Student: This site on the peptidase A2 domain-containing protein from a Chloroflexota bacterium mixes aromatic rings with both kinds of charge along its strands. How does a minibinder accommodate them all?

The target: MAIVGYYKDDAPPAPYVYGEVYLPDLRLHGDIEFLVDTGADATSLMPDDMALIGVDISRIGRRYQKVDGVGGEARYKRTKAVLRFQDHDAFGHFQEFEIDIHLMAGREGQQLPSLLGRDILNECECTLDGVREGVALRRLTAGG

The starting binder: MELEEVIVFYDAQKNELWIALRAKGSEKWSAMKVKLNDDGSFEVAEEDEEKLEAVIEYLRRNA

Computed backbone of the complex, before any changes:
């Protein structure tokens, strides 16, 4: 069973997966295109994607948490999320992850992609084939 | 399974129900989706059939 992604024409080309995101505590949902990012500790939604699905980060409690990353300090809030990705090996089936997703503070309009981080990637054998522009994430901890 | 909480989202653009669900005794959320067809029928993934049964039972109890 495999989550299948694709490369986009970023400069340089970059690997993405498309997923369904459910945010039960916020009563919101949406489809999100995630950049596959082995450098990210956690899966995150960026401001433009939050705006698209209706997340108003200012209304999610008053405390930000901080993380140091490439390019400096970032601030975020956490919320429960269920992420579902289509299983390429089993048509009509999904691979489901329940996580605490990071809602990243920042300005809209910067077109930063949401990130699929190691909280999910560490459960997978990951293939990022820049020559064939292929992306496959094979969950190794799935039951059975 | 018996559910503690169910949240139903209707997506009018896709004509789908997006459902978040959490079983009694669990802090973990799960999800499913129901595609609604124009003829009044619906489709759900095979792996979501058990979840759908649980959601229907939850809604009947809490109607």
């Amino acid at each position: 069973m495999a989550i299948v992604g694709y490369y986009k024409d970023d400069a340089p080309p970059a690997p993405y997966v498309y997923g369904e995101v459910y945010l039960p505590d916020l009563r919101l949902h949406g489809d999100i295109e995630f950049l596959v990012d082995t450098g990210a500790d956690a899966t995150s939604l960026m401001p433009d994607d939050m705006a698209l699905i209706g997340v108003d980060i200012s209304r999610i409690g008053r405390r930000y948490q901080k993380v140091d990353g490439v390019g400096g300090e970032a601030r975020y809030k956490r919320t429960k999320a269920v992420l579902r990705f289509q299983d390429h090996d089993a048509f009509g089936h999904f691979q489901e992850f329940e996580i605490d997703i990071h809602l990243m503070a920042g300005r809209e309009g910067q077109q930063l992609p949401s990130l699929l981080g190691r909280d999910i990637l560490n459960e997978c054998e990951c293939t990022l084939d820049g020559v064939r522009e292929g992306v496959a994430l094979r969950r190794l901890t799935a039951g059975g | 399974m018996e559910l503690e909480e169910v949240i139903v989202f209707y997506d009018a653009q896709k004509n789908e129900l997006w459902i978040a669900l959490r079983a009694k005794g669990s802090e973990k959320w799960s999800a499913m989706k129901v595609k609604l067809n124009d003829d009044g029928s619906f489709e759900v993934a095979e792996e979501d059939e058990e979840k759908l049964e649980a959601v229907i039972e939850y809604l009947r109890r809490n109607a």

Tutor: We can compare each variant with the reference, the best design so far. All structures and effects on binding here are computed, not measured.

Student: Binder Phe9 lies against target Arg27, Leu28 and His29, and binder Lys33 pairs with target Glu20. Does binding get worse or better with F9M+K33R?

Tutor: Much better, the predictions say, so this becomes the reference. Met9 keeps those neighbors, Arg33 bridges to both Glu20 and Asp31 on the target, and binder Asp11 gains a hydrogen bond to His29. Arginine's broad charged group may suit the two acids, but neither change is tested alone.

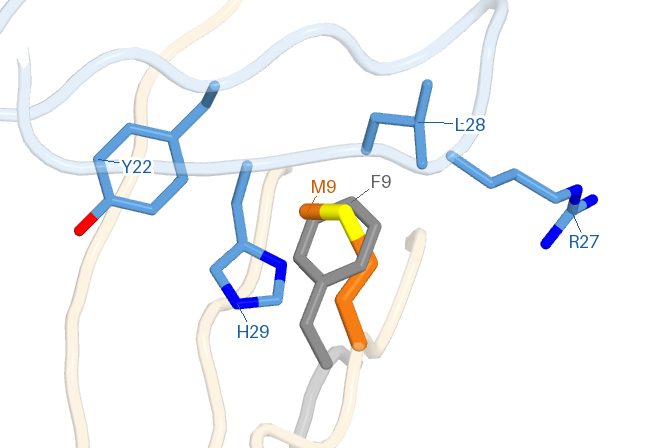
F9M near target Tyr22, Arg27, Leu28 and His29, with the old side chain gray, the new one orange and the target blue. These views use one predicted model apiece and draw its polar contacts as dashes; only those that persist from model to model count as bonds in the text.

Student: Binder Ser30 hydrogen-bonds to target Glu96. Does S30F weaken the interaction?

Tutor: Yes, severely, by prediction, and no reliable binding pose emerges. Phenylalanine lacks the hydroxyl and probably puts a bulky, oily ring beside the acid.

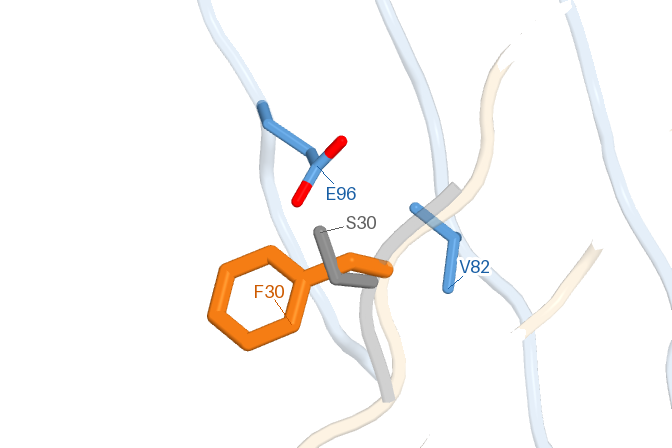
S30F overlaid on the reference pose, near target Val82 and Glu96.

Student: Binder Met32 makes a backbone hydrogen bond to target Tyr22. How would affinity compare with only M32L?

Tutor: Predicted affinity is higher, and we keep Leu32. The same bond persists, so contacts don't explain the gain. Leucine might steady the binder's strand.

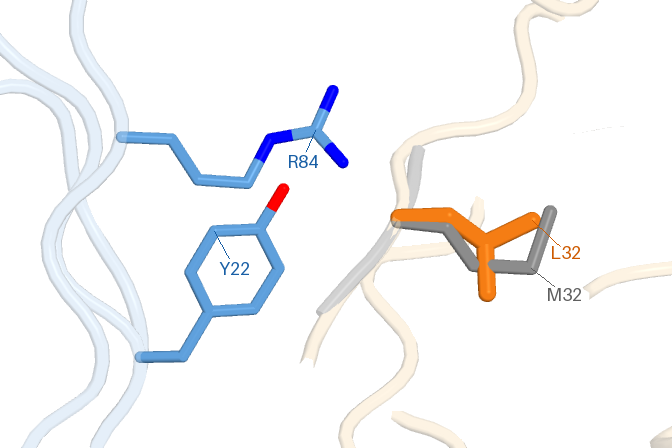
M32L near target Tyr22 and Arg84.

Student: Binder Phe42 has no steady target contact, while helix residue Glu47 hydrogen-bonds to target His93 and the Phe94 backbone. How does F42V+E47S compare?

Tutor: It is predicted to bind far worse. Neither new residue holds the target, and the binder's Lys28 and Arg33 lose packing against target Glu98 and Glu20. Lost hydrogen bonds could be responsible, as could a fold loosened by the smaller valine.

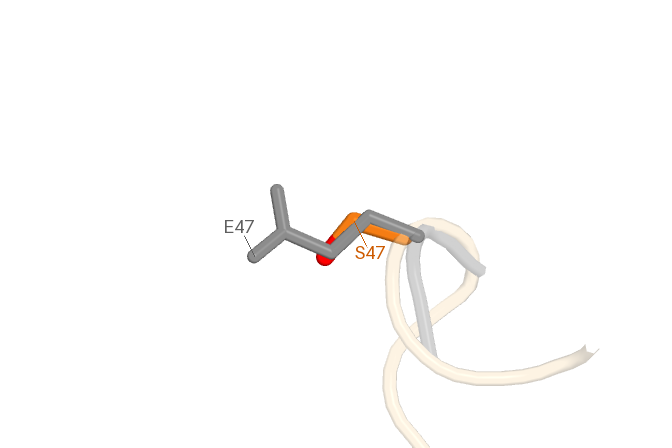
E47S, with the old binder overlaid on the new pose and no target residue near enough to draw.

Student: Binder Ile7 rests against target Arg27. Say we introduce I7E: gain, loss or no real change?

Tutor: No real change is predicted, so the reference stands. Glu7 forms a salt bridge with Arg27 and touches target Pro24. The cost of stripping water from the charges may offset their attraction.

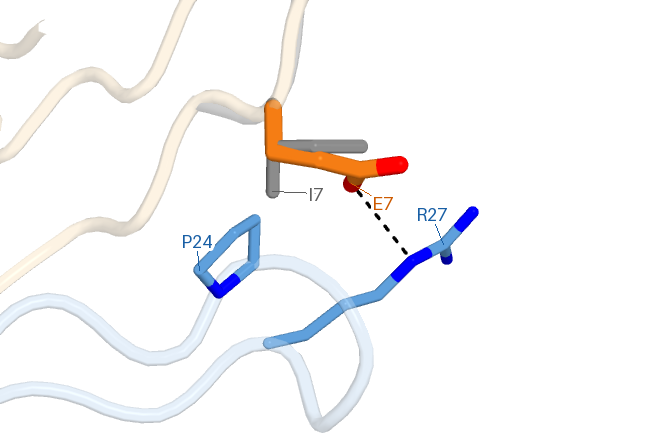
I7E near target Pro24 and Arg27.

Student: Binder Trp18 spans target Glu20, Tyr22, His29, Gly30 and Asp31, and binder Arg33 pairs with both acids. Worse or better with W18R+R33K?

Tutor: Most likely far worse, with no dependable pose. Arginine presumably cannot replace tryptophan's broad, flat surface, and lysine may give up a salt bridge.

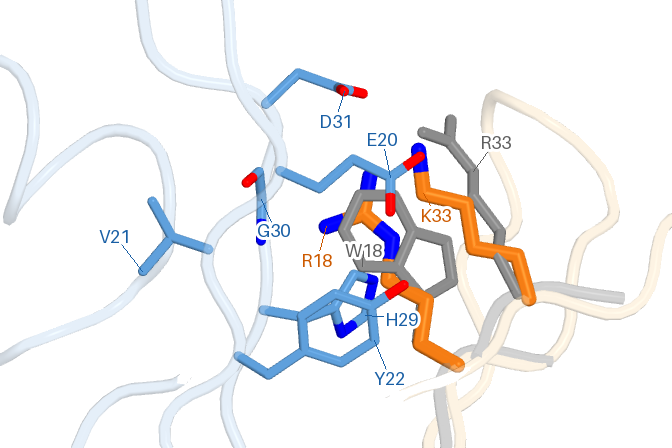
W18R+R33K overlaid on the reference pose, near target Glu20, Tyr22, His29 and Asp31.

Student: Binder Ile7 touches target Arg27, binder Glu47 holds target His93 and Phe94, and binder Glu49 has no steady partner. Does I7E+E47S+E49R weaken the interaction?

Tutor: No, the modelled interaction tightens, and all three changes carry forward. Glu7 pairs with Arg27, Ser47 hydrogen-bonds to the target's Gly92 backbone and touches His93, and Arg49 makes no lasting contact. Serine may let the helix nestle against that loop. It also appeared in a losing variant, so context seems to matter, and no single change earns the credit.

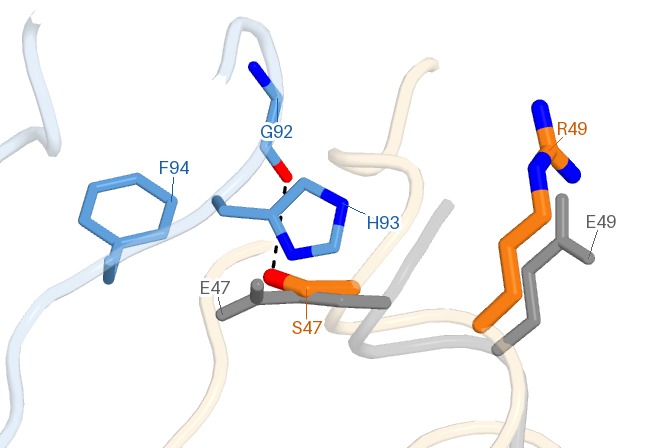
E47S and E49R, with target Gly92, His93 and Phe94.

Student: Binder Glu27 has no steady contact, Leu32 bonds to target Tyr22, and Ser47 holds target Gly92 and His93. How would affinity compare with E27D+L32I+S47T?

Tutor: It is predicted to be lower. Asp27 grazes target Glu98 and Ile32 keeps its bond, but Thr47 loses the backbone-to-backbone bond with Gly92, though another hydrogen bond remains. Binder Lys51 is no longer close to the like charge of target Arg84, evidently without rescuing the variant. Threonine's extra methyl may disturb the fit, although any of the three could contribute.

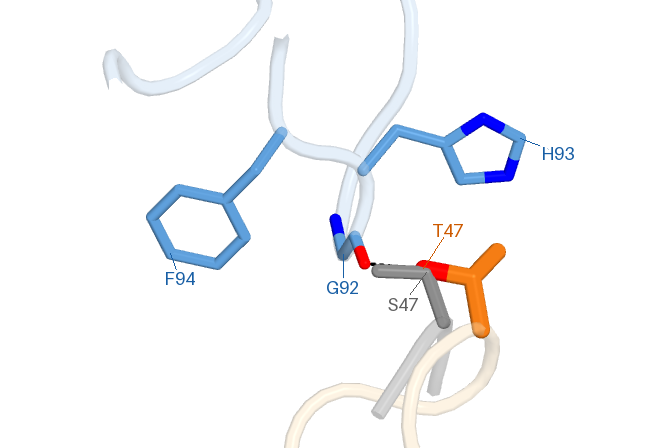
S47T near target Gly92, His93 and Phe94.

Student: Binder Leu32 bonds through its backbone to target Tyr22, and binder Asp48 pairs with target Arg84. How does L32W+D48Q compare?

Tutor: It is expected to bind much worse, and its placement is uncertain. Neutral glutamine cannot form the salt bridge, and tryptophan may crowd the strand.

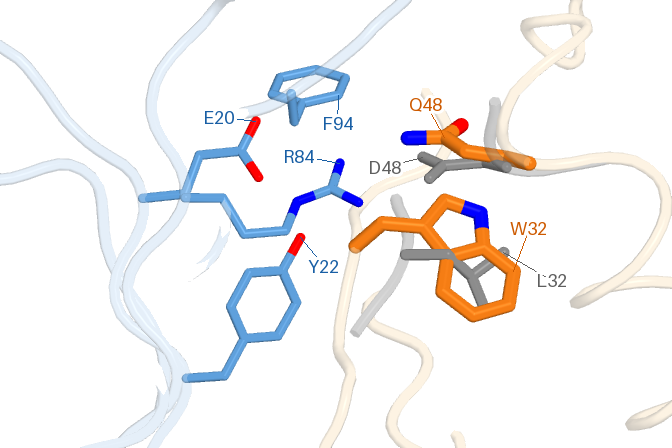
L32W+D48Q overlaid on the reference pose, near target Tyr22, Arg84 and Phe94.

Student: Binder Ala31 nestles against target Tyr22 and Val82, with backbone bonds to Arg84 and Glu96. Binder Arg33 pairs with target Glu20 and Asp31, and binder Glu46 bonds backbone to backbone with target Gly92. Gain, loss or no real change for A31K+R33K+E46L?

Tutor: A large predicted loss, without a credible pose. Lys31 may be too long for alanine's niche, but the accompanying changes cloud the cause.

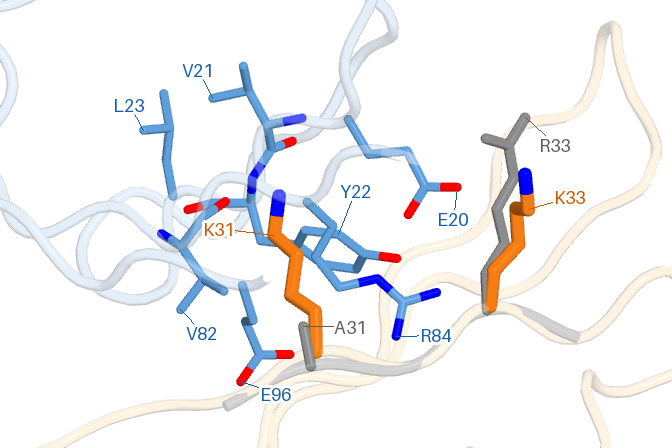
A31K and R33K overlaid on the reference pose, near target Glu20, Tyr22, Val82 and Arg84.

Student: Take only the binder's Ala31, beside target Tyr22 and Val82. Worse or better with A31R?

Tutor: Far worse, most likely, and the complex cannot be placed with confidence. This one change suffices, probably by forcing a long, positive side chain into a tight space near target Arg84.

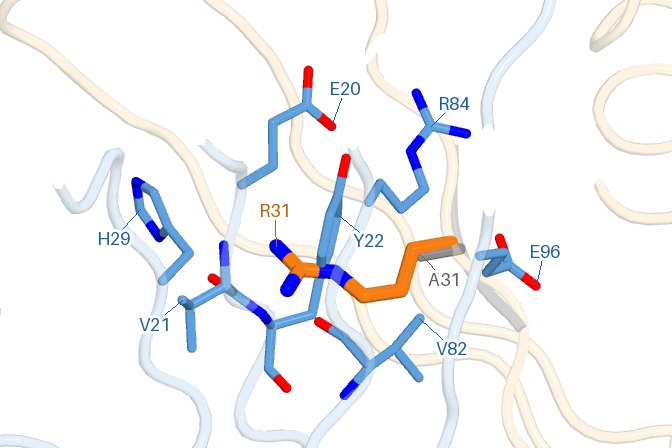
A31R overlaid on the reference pose, near target Tyr22, Val82, Arg84 and Glu96.

Student: Binder Met9 touches target Arg27, Leu28 and His29, and binder Ala31 touches target Tyr22 and Val82. Does M9Y+A31L weaken the interaction?

Tutor: Yes, greatly, in the prediction. Tyr9 hydrogen-bonds to Tyr22 and keeps His29 but leaves Arg27 and Leu28. Leu31 retains the backbone bonds and adds packing on target Arg84. Other contacts appear, including binder Glu5 with Arg27, yet binder Asp11 loses His29 and binder Trp18 loses target Gly30. The larger side chains seem to shift the fit, so added contacts need not mean improvement.

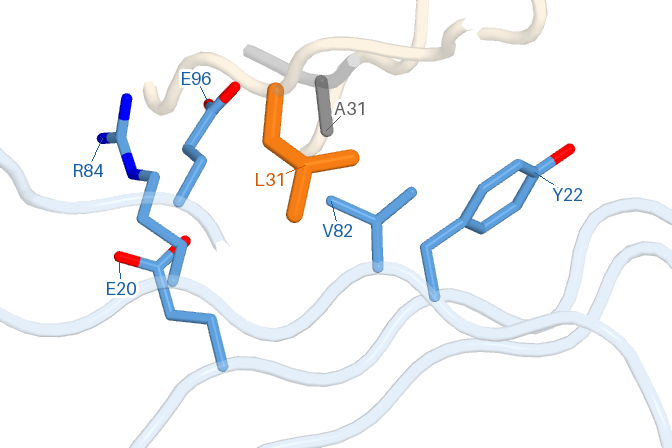
A31L near target Tyr22, Val82, Arg84 and Glu96.

Student: Binder Glu7 pairs with target Arg27, binder Lys14 pairs with target Asp31, and binder Trp18 covers the patch around target Tyr22 and His29. How would affinity compare with E7I+K14R+W18Y?

Tutor: Much lower affinity is predicted, with no trustworthy pose. Position 7 tolerated isoleucine earlier and Arg14 preserves the charge, so the smaller ring of Tyr18 is the main suspect, though unproven.

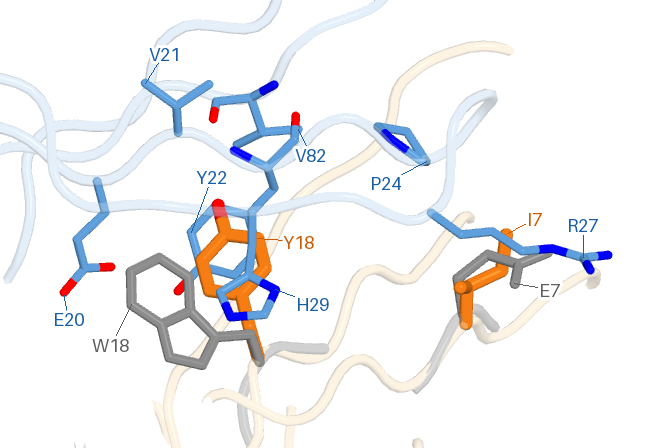
W18Y and E7I overlaid on the reference pose, near target Glu20, Tyr22, Arg27 and His29.

Student: Binder Glu7 pairs with target Arg27, while binder Ala31 and Leu32 both meet target Tyr22. How does E7Y+A31R+L32I compare?

Tutor: It is predicted to bind far worse, with no convincing arrangement. A31R did that alone, so we learn little about its companions.

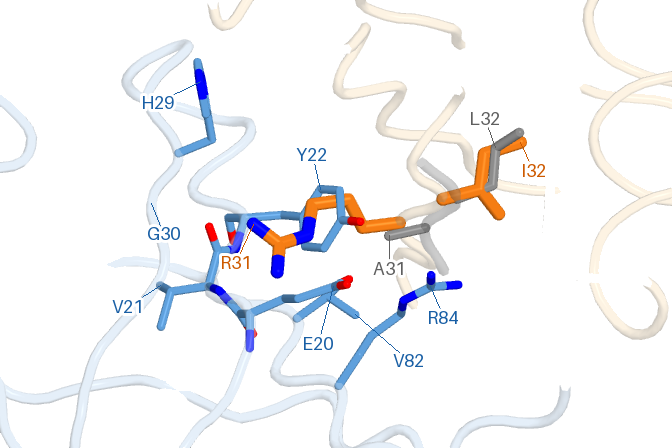
A31R and L32I overlaid on the reference pose, near target Tyr22, Val82 and Arg84.

Student: Binder Ala20 touches target Pro24, and binder Arg33 bridges target Glu20 and Asp31. Gain, loss or no real change for A20F+R33H?

Tutor: A large computed loss, and the pose is unreliable. Phenylalanine may not fit against Pro24, while histidine, shorter and mostly neutral, is a poor partner for two acids.

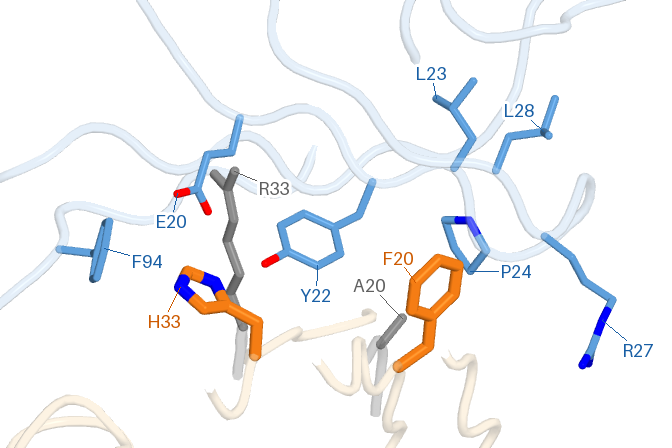
A20F+R33H near target Glu20, Tyr22, Pro24 and Arg27.

Student: Binder Lys28 grazes target Glu98. Binder Glu46 and Ser47 bond to the target's Gly92 backbone, and Ser47 also touches His93. Worse or better with K28R+E46Q+S47F?

Tutor: Most likely much worse. Arg28 still only brushes Glu98, and Gln46 has no steady contact. Phe47 lies against target Gly92, His93 and Phe94, but the hydrogen bonds from both helix positions vanish. The ring may hold the helix too far from the loop.

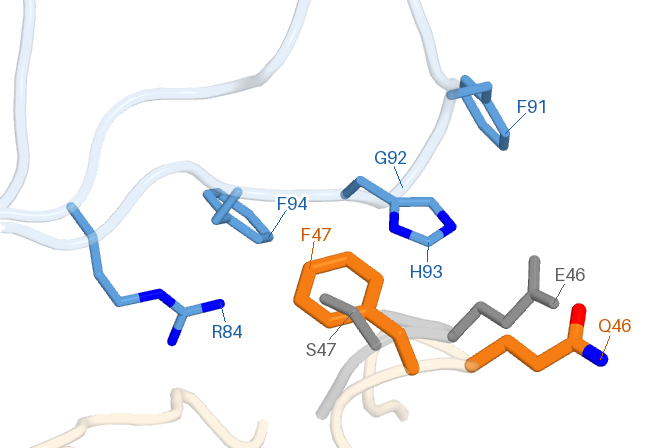
S47F and E46Q, with target Arg84, Gly92, His93 and Phe94.

Student: Which design comes out best overall?

Tutor: The one carrying I7E+F9M+M32L+K33R+E47S+E49R. Its interface is modelled with confidence, and it is predicted to bind far better than the start.

Its sequence: MELEEVEVMYDAQKNELWIALRAKGSEKWSALRVKLNDDGSFEVAESDREKLEAVIEYLRRNA

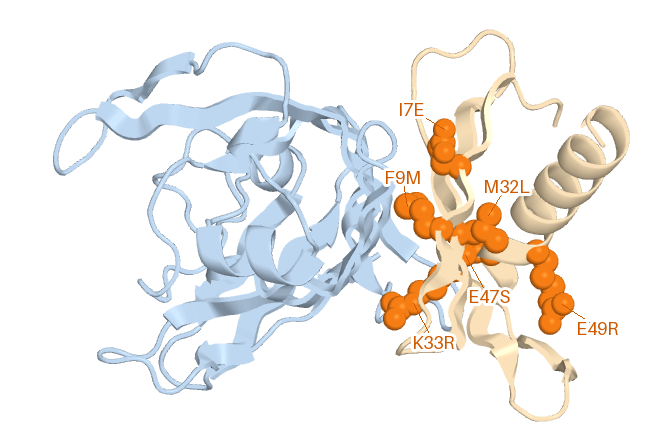
The final complex, with the target pale blue, the binder pale orange and side chains that differ from the start as orange spheres.

Student: What does this target want from a binder?

Tutor: The predictions favor a closely fitted strand: Ser30 bonding to target Glu96, a small Ala31 against target Tyr22 and Val82, and Leu32 bonding through its backbone to Tyr22. Beside it, they favor the binder's broad Trp18 over the patch from target Glu20 to Asp31, with binder Met9 and Asp11 at target His29.

The favored design also matches charges, with Arg33 facing target Glu20 and Asp31, Lys14 facing that same aspartate, and Asp48 facing target Arg84. Binder position 7 accepts isoleucine or glutamate, and a compact Ser47 suits the target's Gly92 loop in this setting.

The predictions argue most directly against phenylalanine at binder position 30 and arginine at 31. With less certainty, since those changes come in groups, they discourage replacing Trp18 or Arg33 and putting large rings at positions 20, 32 or 47.